Designing a nanobody against a Pseudomonas ester cyclase

The target is an ester cyclase from Pseudomonas, possibly one domain of it: MTDQHRTLIQEWADSWSTPSKQRFLEIFSSDCRYEDVAAGQLMRGKHELGDFFDLIREALPDFKVVSDLISLGEYGGTIQWHMTGTHRGELFGYPATAREIRVRGVCVIGIQGDEIVECTDYYDMKTFYCQLGFDSN

The starting nanobody and first baseline, numbered sequentially like the target, is: EVQLVESGGGLVQPGGSLRLSCAASGGTSDTNSFGWFRQAPGKEREFVAAIHLDLGLTAYADSVKGRFTISADNSKNTAYLQMNSLKPEDTAVYYCAKAHRSRFSDWGQGTLVTVSS

Backbone model:
């Protein structure tokens, strides 16, 4: 059970790191709740989550999420991660910048049975935008 | 729901200046960020400038860098776009947008800027 939870949490990072939407969605329950707090996006269910996956992969085709530390709890766990990618498509209304990102974050993951039912993703949006070329004016 | 009203558009000669305003009513305290976009006839809407007051950041499209300046007055919930050294290719409908959690989600109806001799 604890080993299964660690495997699911690691797969969250691994499946984000590939272009396979099917692989990514397969680890979630059909009524999952996924929140990207920094981007202000809340996805309910696999259809909305799949659209968000496509948005990110299209904007950053080389997107990777690297697991840095997994901490397990009774009903799931957390993952400290960092993400990398190159901004090659429209993202959040901004045209491609060709700039690279490397941003740390944490995701709080809730698990029921063998599926992720809840994900809440936190990261530093200021660092993200500065790496894309925003200036501190 | 945020409502945005742009003003300050008009006809101006090349090399001239205009100042656009965008007054916002309603909205959220999570972020206070504004963007300006424009759409020329027969073209796709394009990014012009953004200001993220909460993050202390600005960004500009390469085509307007050095000529346009975005600013905001939080006490009036208003953003501005100062447009200097205007060129005929700046002719477009200019749209204000307001961000919520770093995503532009609310849009105005636009104000027309025509740069012509």
């Amino acid at each position: 059970m604890t080993d299964q939870h660690r495997t699911l949490i690691q797969e969250w990072a691994d499946s984000w790191s590939t272009p396979s939407k099917q692989r990514f969605l397969e680890i979630f329950s059909s009524d999952c709740r996924y929140e990207d707090v920094a981007a202000g996006q809340l996805m309910r269910g696999k259809h909305e989550l799949g659209d968000f996956f496509d948005l990110i992969r299209e904007a950053l085709p080389d997107f990777k999420v690297v697991s840095d530390l997994i901490s397990l709890g009774e009903y799931g766990g957390t993952i400290q991660w960092h993400m990398t990618g190159t901004h090659r498509g429209e993202l959040f209304g901004y045209p491609a910048t060709a700039r690279e990102i490397r941003v740390r974050g944490v995701c709080v993951i809730g698990i029921q049975g063998d599926e992720i039912v809840e994900c809440t993703d936190y990261y530093d949006m200021k660092t993200f935008y500065c790496q894309l070329g925003f200036d501190s004016n | 729901e945020v409502q945005l009203v742009e003003s300050g558009g008009g006809l101006v000669q090349p090399g001239g200046s205009l100042r656009l305003s965008c007054a916002a009513s309603g909205g959220t305290s999570d972020t206070n960020s504004f963007g300006w976009f424009r759409q020329a006839p027969g073209k796709e809407r394009e990014f012009v400038a953004a200001i993220h007051l909460d993050l202390g950041l600005t960004a500009y499209a390469d085509s307007v860098k050095g000529r346009f300046t975005i600013s905001a007055d939080n006490s009036k919930n208003t953003a501005y776009l100062q447009m200097n050294s205007l060129k005929p290719e700046d002719t477009a409908v200019y749209y204000c947008a307001k961000a919520h959690r770093s995503r532009f989600s609310d849009w105005g109806q636009g104000t027309l800027v025509t740069v012509s001799s």

All structures and binding effects here are computed predictions that only experiments could confirm.

What does L55Y do in the binder's CDR2? The variant is expected to be a weaker binder. L55 lies against target K126 and Y129, with a backbone hydrogen bond to K126. With tyrosine there is no reliable pose, perhaps because its rigid ring fits less well than leucine.

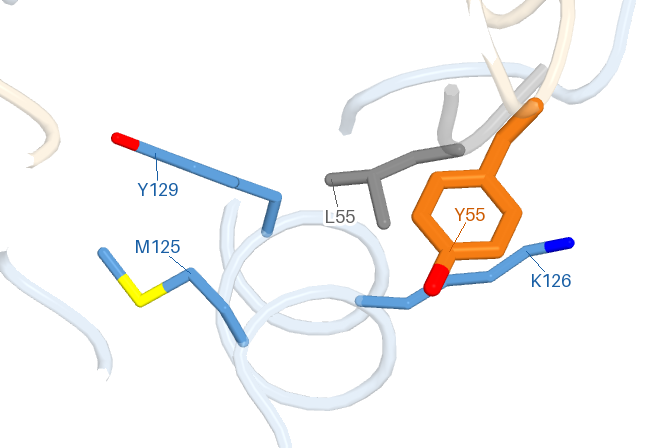
Binder L55Y near target M125, K126 and Y129, overlaid on the earlier pose, with the old side chain gray, the new one orange and target residues blue. Each close-up shows one of several predicted models, with close polar atoms joined by dashes; the text goes by what most predictions agree on, which may be fewer bonds.

How does T58L fare, also in CDR2? The modelled interface deteriorates. T58 pairs with target D135 through a backbone-to-backbone hydrogen bond, which leucine could also make. The variant cannot be placed with confidence, and the contacts do not say why.

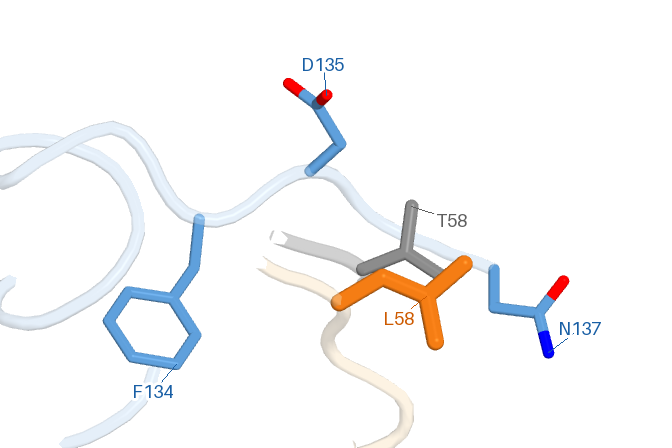
Binder T58L beside target F134, D135 and N137.

What about S33V/L57V, spanning CDR1 and CDR2? Weaker binding is expected. S33 has no consistent target contact, whereas L57 rests against target K126, C130, F134, D135 and S136. The variant's pose is uncertain. Shortening so well connected a side chain is a plausible cause, but this pair cannot separate the effects.

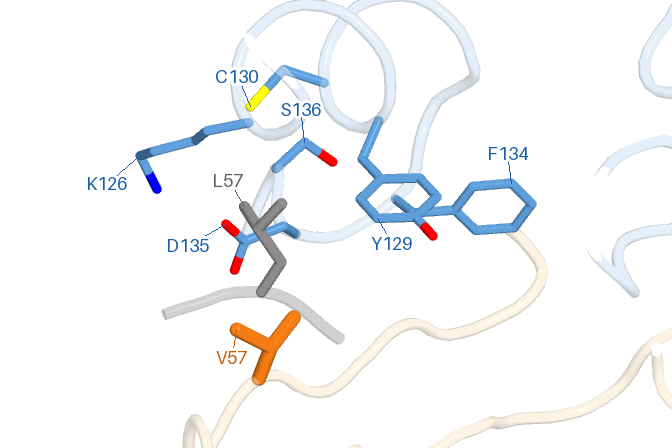
Binder L57V among target K126, Y129, C130, F134, D135 and S136.

What follows from H52Y/A59V in CDR2? The modelled interface deteriorates. H52 hydrogen-bonds to target Y94 and sits against Y129 and F134, and binder A59 also meets F134. No dependable pose emerges. Both replacements are larger, so either might crowd these aromatic rings.

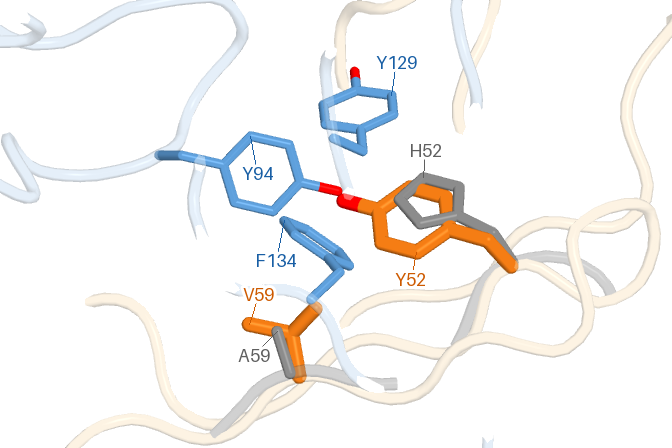
Binder H52Y/A59V overlaid on the earlier pose, with target Y94, Y129 and F134.

How does G56Y/S102R, in CDR2 and CDR3, compare? Predicted binding is about the same, so the baseline stays. G56 only grazes target D135, S136 and N137, while Y56 makes a backbone hydrogen bond with N137. Binder S102 brushes target A38, F92, M125 and Y129, while R102 settles against A39. Binder H52 adds packing with target Y94, but binder L57 loses target C130, so gains and losses may cancel.

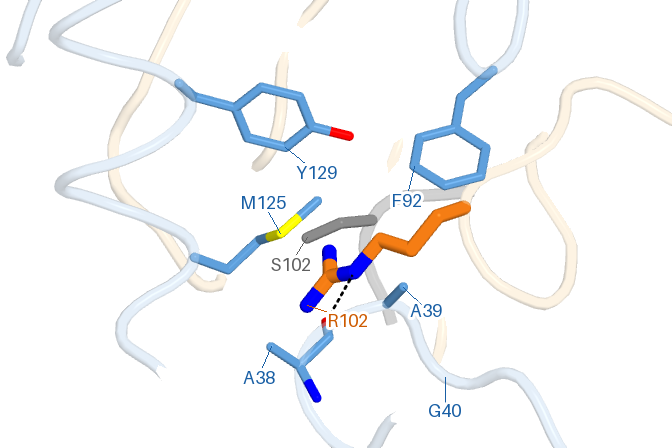
Binder S102R with target A38, A39, G40, F92, M125 and Y129.

What happens with L55N/A59G? This variant is expected to be a weaker binder. Asparagine puts a polar amide where leucine meets target K126 and Y129, and glycine removes the methyl group that meets target F134. Either loss of nonpolar surface could explain the lack of a settled pose.

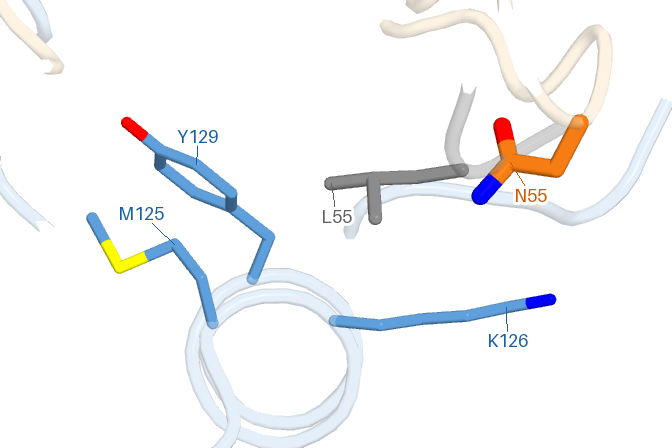
Binder L55N overlaid on the earlier pose, near target M125, K126 and Y129.

Where does G56H/R101N lead? The modelled interface holds roughly level, and the baseline is kept. H56 forms a backbone hydrogen bond with target N137. In CDR3, R101 lies against target G40, whereas N101 only skims Q41. Binder L55, S102 and F104 pick up target M125, Q41 and G93, respectively, without a net benefit.

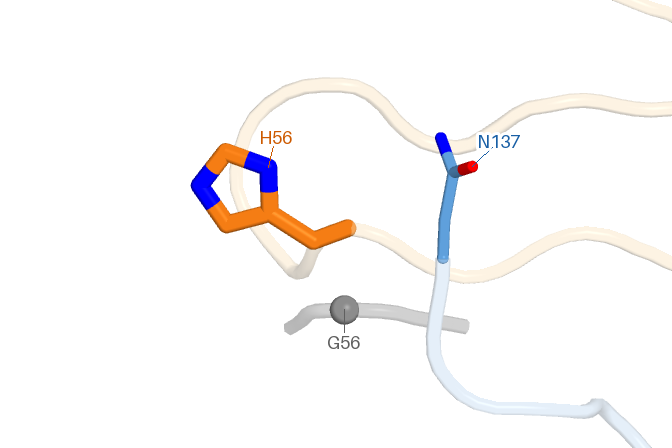
Binder G56H beside target N137.

And R101N on its own? A weaker binder is expected. The pose becomes unreliable, possibly because asparagine lacks arginine's reach toward target G40. Since the same substitution is tolerated alongside G56H, the histidine appears to compensate for it.

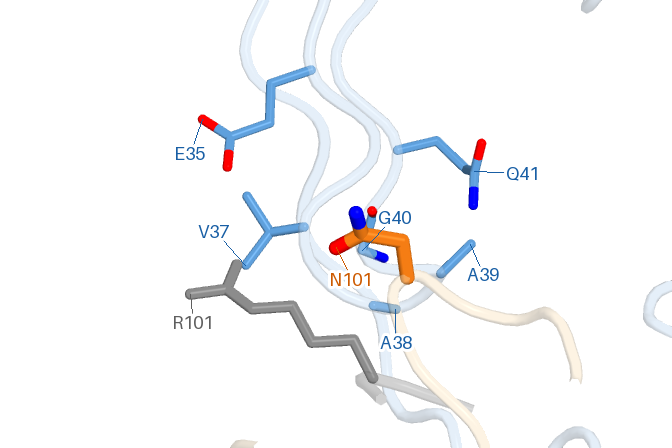
Binder R101N overlaid on the earlier pose, with target E35, V37, A38, A39, G40 and Q41.

What is the effect of L55P? The modelled interface deteriorates. Proline restricts the backbone, lacks an amide hydrogen and reaches less far than leucine. Any of these could disturb the loop's fit against target K126 and Y129, and no trustworthy pose is found.

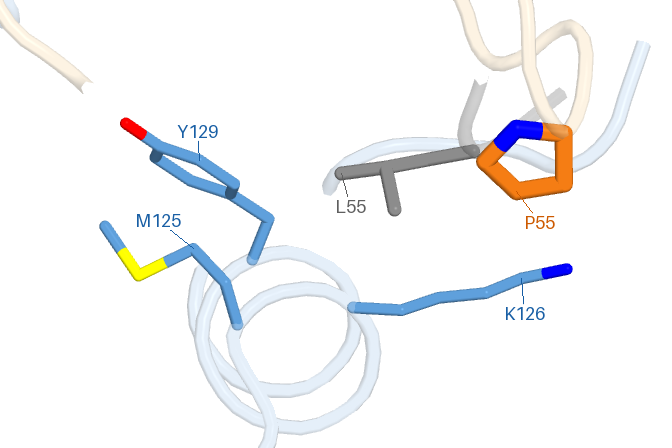
Binder L55P overlaid on the earlier pose, near target M125, K126 and Y129.

How does L55F perform? It is expected to be a weaker binder. Phenylalanine keeps the position hydrophobic, yet the pose is again uncertain. Together with the tyrosine result, this suggests that the surface at target K126 and Y129 suits leucine's shape better than a flat ring.

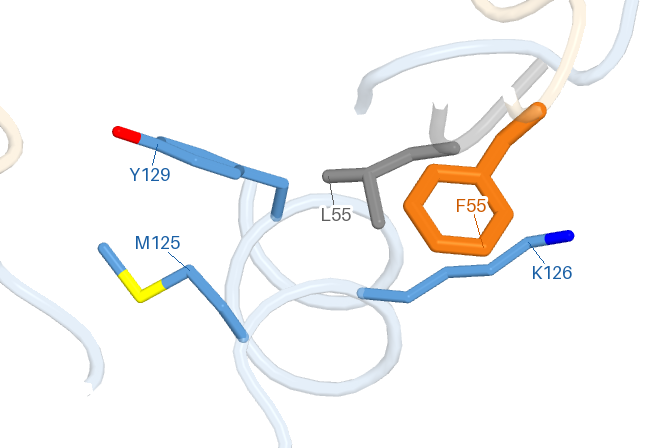
Binder L55F overlaid on the earlier pose, near target M125, K126 and Y129.

What does T58V bring? The modelled interface improves, and this variant becomes the baseline. V58 keeps the backbone hydrogen bond with target D135 and adds contact with N137. Valine has nearly threonine's shape, with a methyl in place of the hydroxyl, so it may add nonpolar packing with little disturbance to the loop.

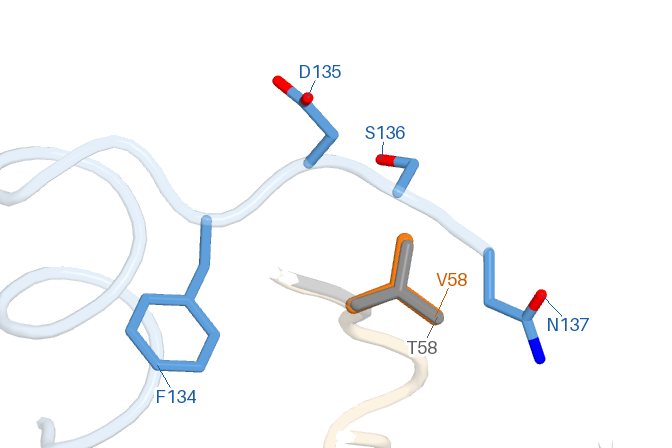
Binder T58V with target F134, D135, S136 and N137.

How does G56L/L57V affect this baseline? The variant is expected to be a much weaker binder. In the baseline, G56 has its own backbone hydrogen bond with target N137, and L57 nestles against target K126, C130 and F134. The variant has no convincing pose. L57V is common to this pair and an earlier weaker one, which makes it a suspect, though G56L may contribute.

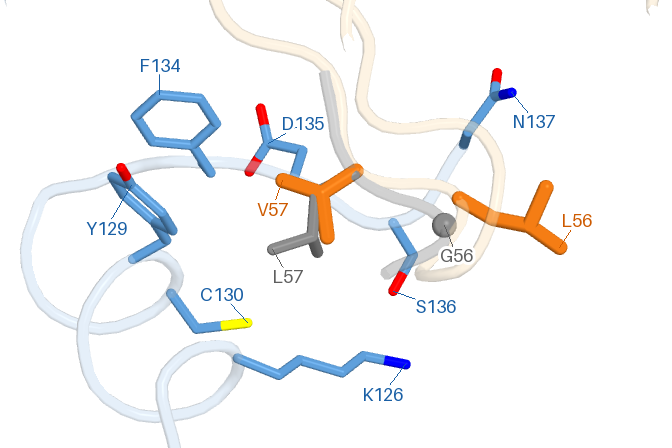
Binder G56L/L57V overlaid on the earlier pose, with target K126, Y129, C130 and F134 through N137.

What comes of T31L in CDR1? A stronger binder is expected, and the substitution joins V58 in the baseline. Neither threonine nor leucine makes a lasting target contact here, so the contacts leave the gain unexplained. An indirect effect on loop shape is possible.

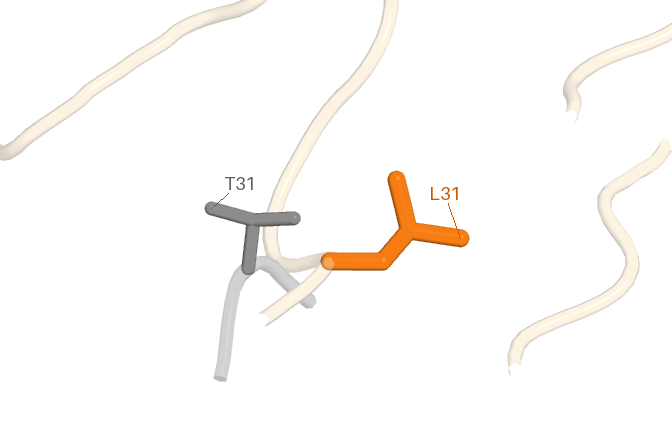
Binder T31L, with no target residue close enough to be drawn.

What does S33V/V58L do? The modelled interface improves greatly, and both substitutions are carried forward. V33 lightly touches target Y94, where serine had no regular contact. L58 retains the backbone bond to target D135 and the packing with N137, but no longer packs against D135, and binder L57 loses a contact with target Y129. These small shifts hardly explain so large a gain, and neither substitution can take sole credit. Both appeared in earlier variants predicted to be weaker, so the surrounding sequence seems to matter.

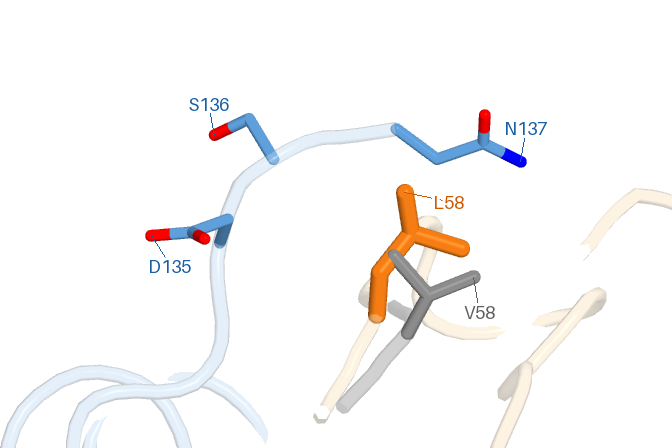
Binder V58L beside target D135, S136 and N137.

What happens with S102W in CDR3? Much weaker binding is expected. In the baseline, S102 hydrogen-bonds to the backbone of target A39 and fits against A39 and F92. W102 instead meets the target's L55 and F92, and the pose shifts. Binder L57 and R101 gain packing with target Y129 and Q41. However, binder H52 loses its bond to target Y94 and its contact with F134, and binder L55 loses its bond to target K126. The bulky ring apparently finds room at the expense of CDR2's fit.

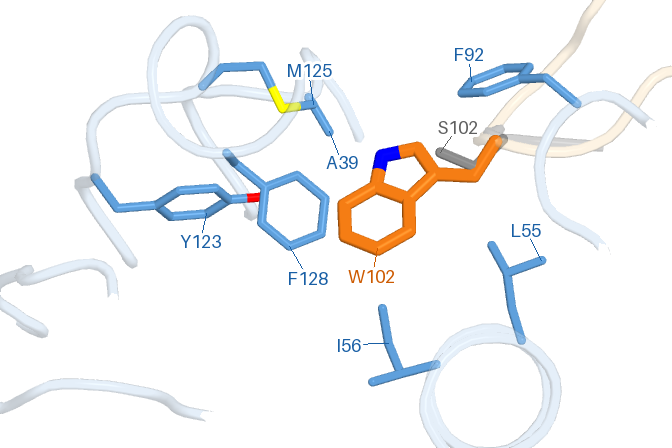
Binder S102W with the old binder overlaid on the new pose, showing target A39, L55, I56, F92, Y123, M125 and F128.

What about L57V alone? The modelled interface deteriorates sharply. L57 spans target K126, C130 and F134, while valine yields no reliable pose. Being shorter and branched nearer the backbone, it probably cannot fill the same space. This substitution could account for the weaker predictions in both earlier pairs containing it.

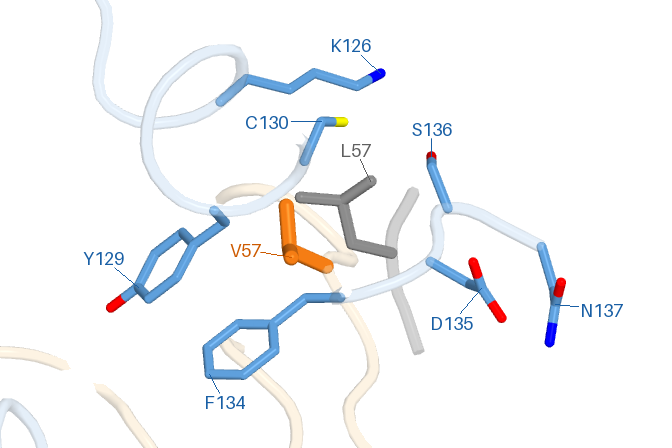
Binder L57V with target K126, Y129, C130 and F134 through N137.

How does V33L fare? The variant is expected to be a much weaker binder. V33 just reaches target Y94, whereas L33 presses against F92 and the pose moves. Binder A50 trades target Y94 for F134, and binder L57 and A59 gain target Y129 and Y94, respectively. Binder H52 again loses its bond to Y94 and its contact with F134. The longer side chain seems to push the binder out of its preferred position.

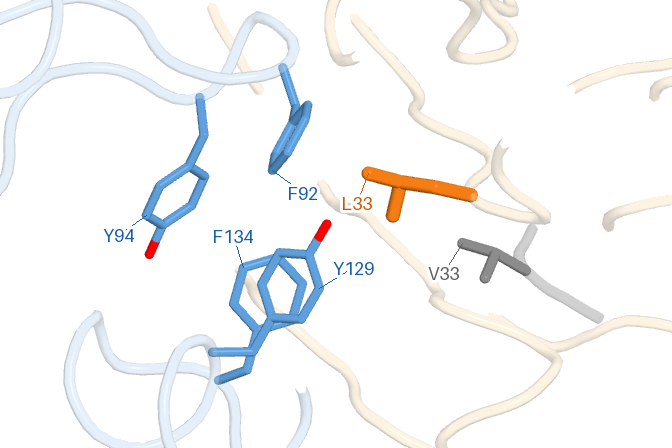
Binder V33L with target F92, Y94, Y129 and F134.

The best design carries T31L/S33V/T58L relative to the start. It has a confidently modelled interface and is expected to be a much stronger binder.

Its sequence is: EVQLVESGGGLVQPGGSLRLSCAASGGTSDLNVFGWFRQAPGKEREFVAAIHLDLGLLAYADSVKGRFTISADNSKNTAYLQMNSLKPEDTAVYYCAKAHRSRFSDWGQGTLVTVSS

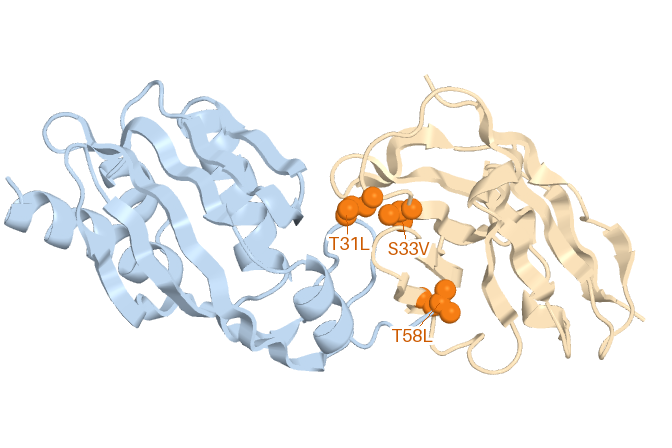
The whole final complex, with the target pale blue, the binder pale orange and side chains that differ from the start as orange spheres.

The predictions favor a binder that covers the target's aromatic Y94, Y129 and F134 with closely fitted side chains. CDR2 carries much of the interface. It favors histidine at 52 to hydrogen-bond with target Y94, leucine at 55 against K126 and Y129, and leucine at 57 against K126, C130 and F134. Small alanines at binder 50 and 59 meet target Y94 and F134, while framework F47 and CDR3 F104 also cover Y94, though these residues are not tested individually.

The backbone at binder 56 and 58 pairs with target N137 and D135. Glycine suffices at 56, and 58 favors a nonpolar side chain, with leucine succeeding in the company of L31 and V33. In CDR3, the models favor a long arginine at 101 beside target G40 and Q41, and a small serine at 102 that bonds to the backbone of A39.

The predictions argue against aromatic rings or proline at binder 55, valine at 57, asparagine at 101 on its own, leucine at 33 and tryptophan at 102. On this target, added bulk is predicted to be a poor trade when it costs binder H52 its hold on Y94 and F134.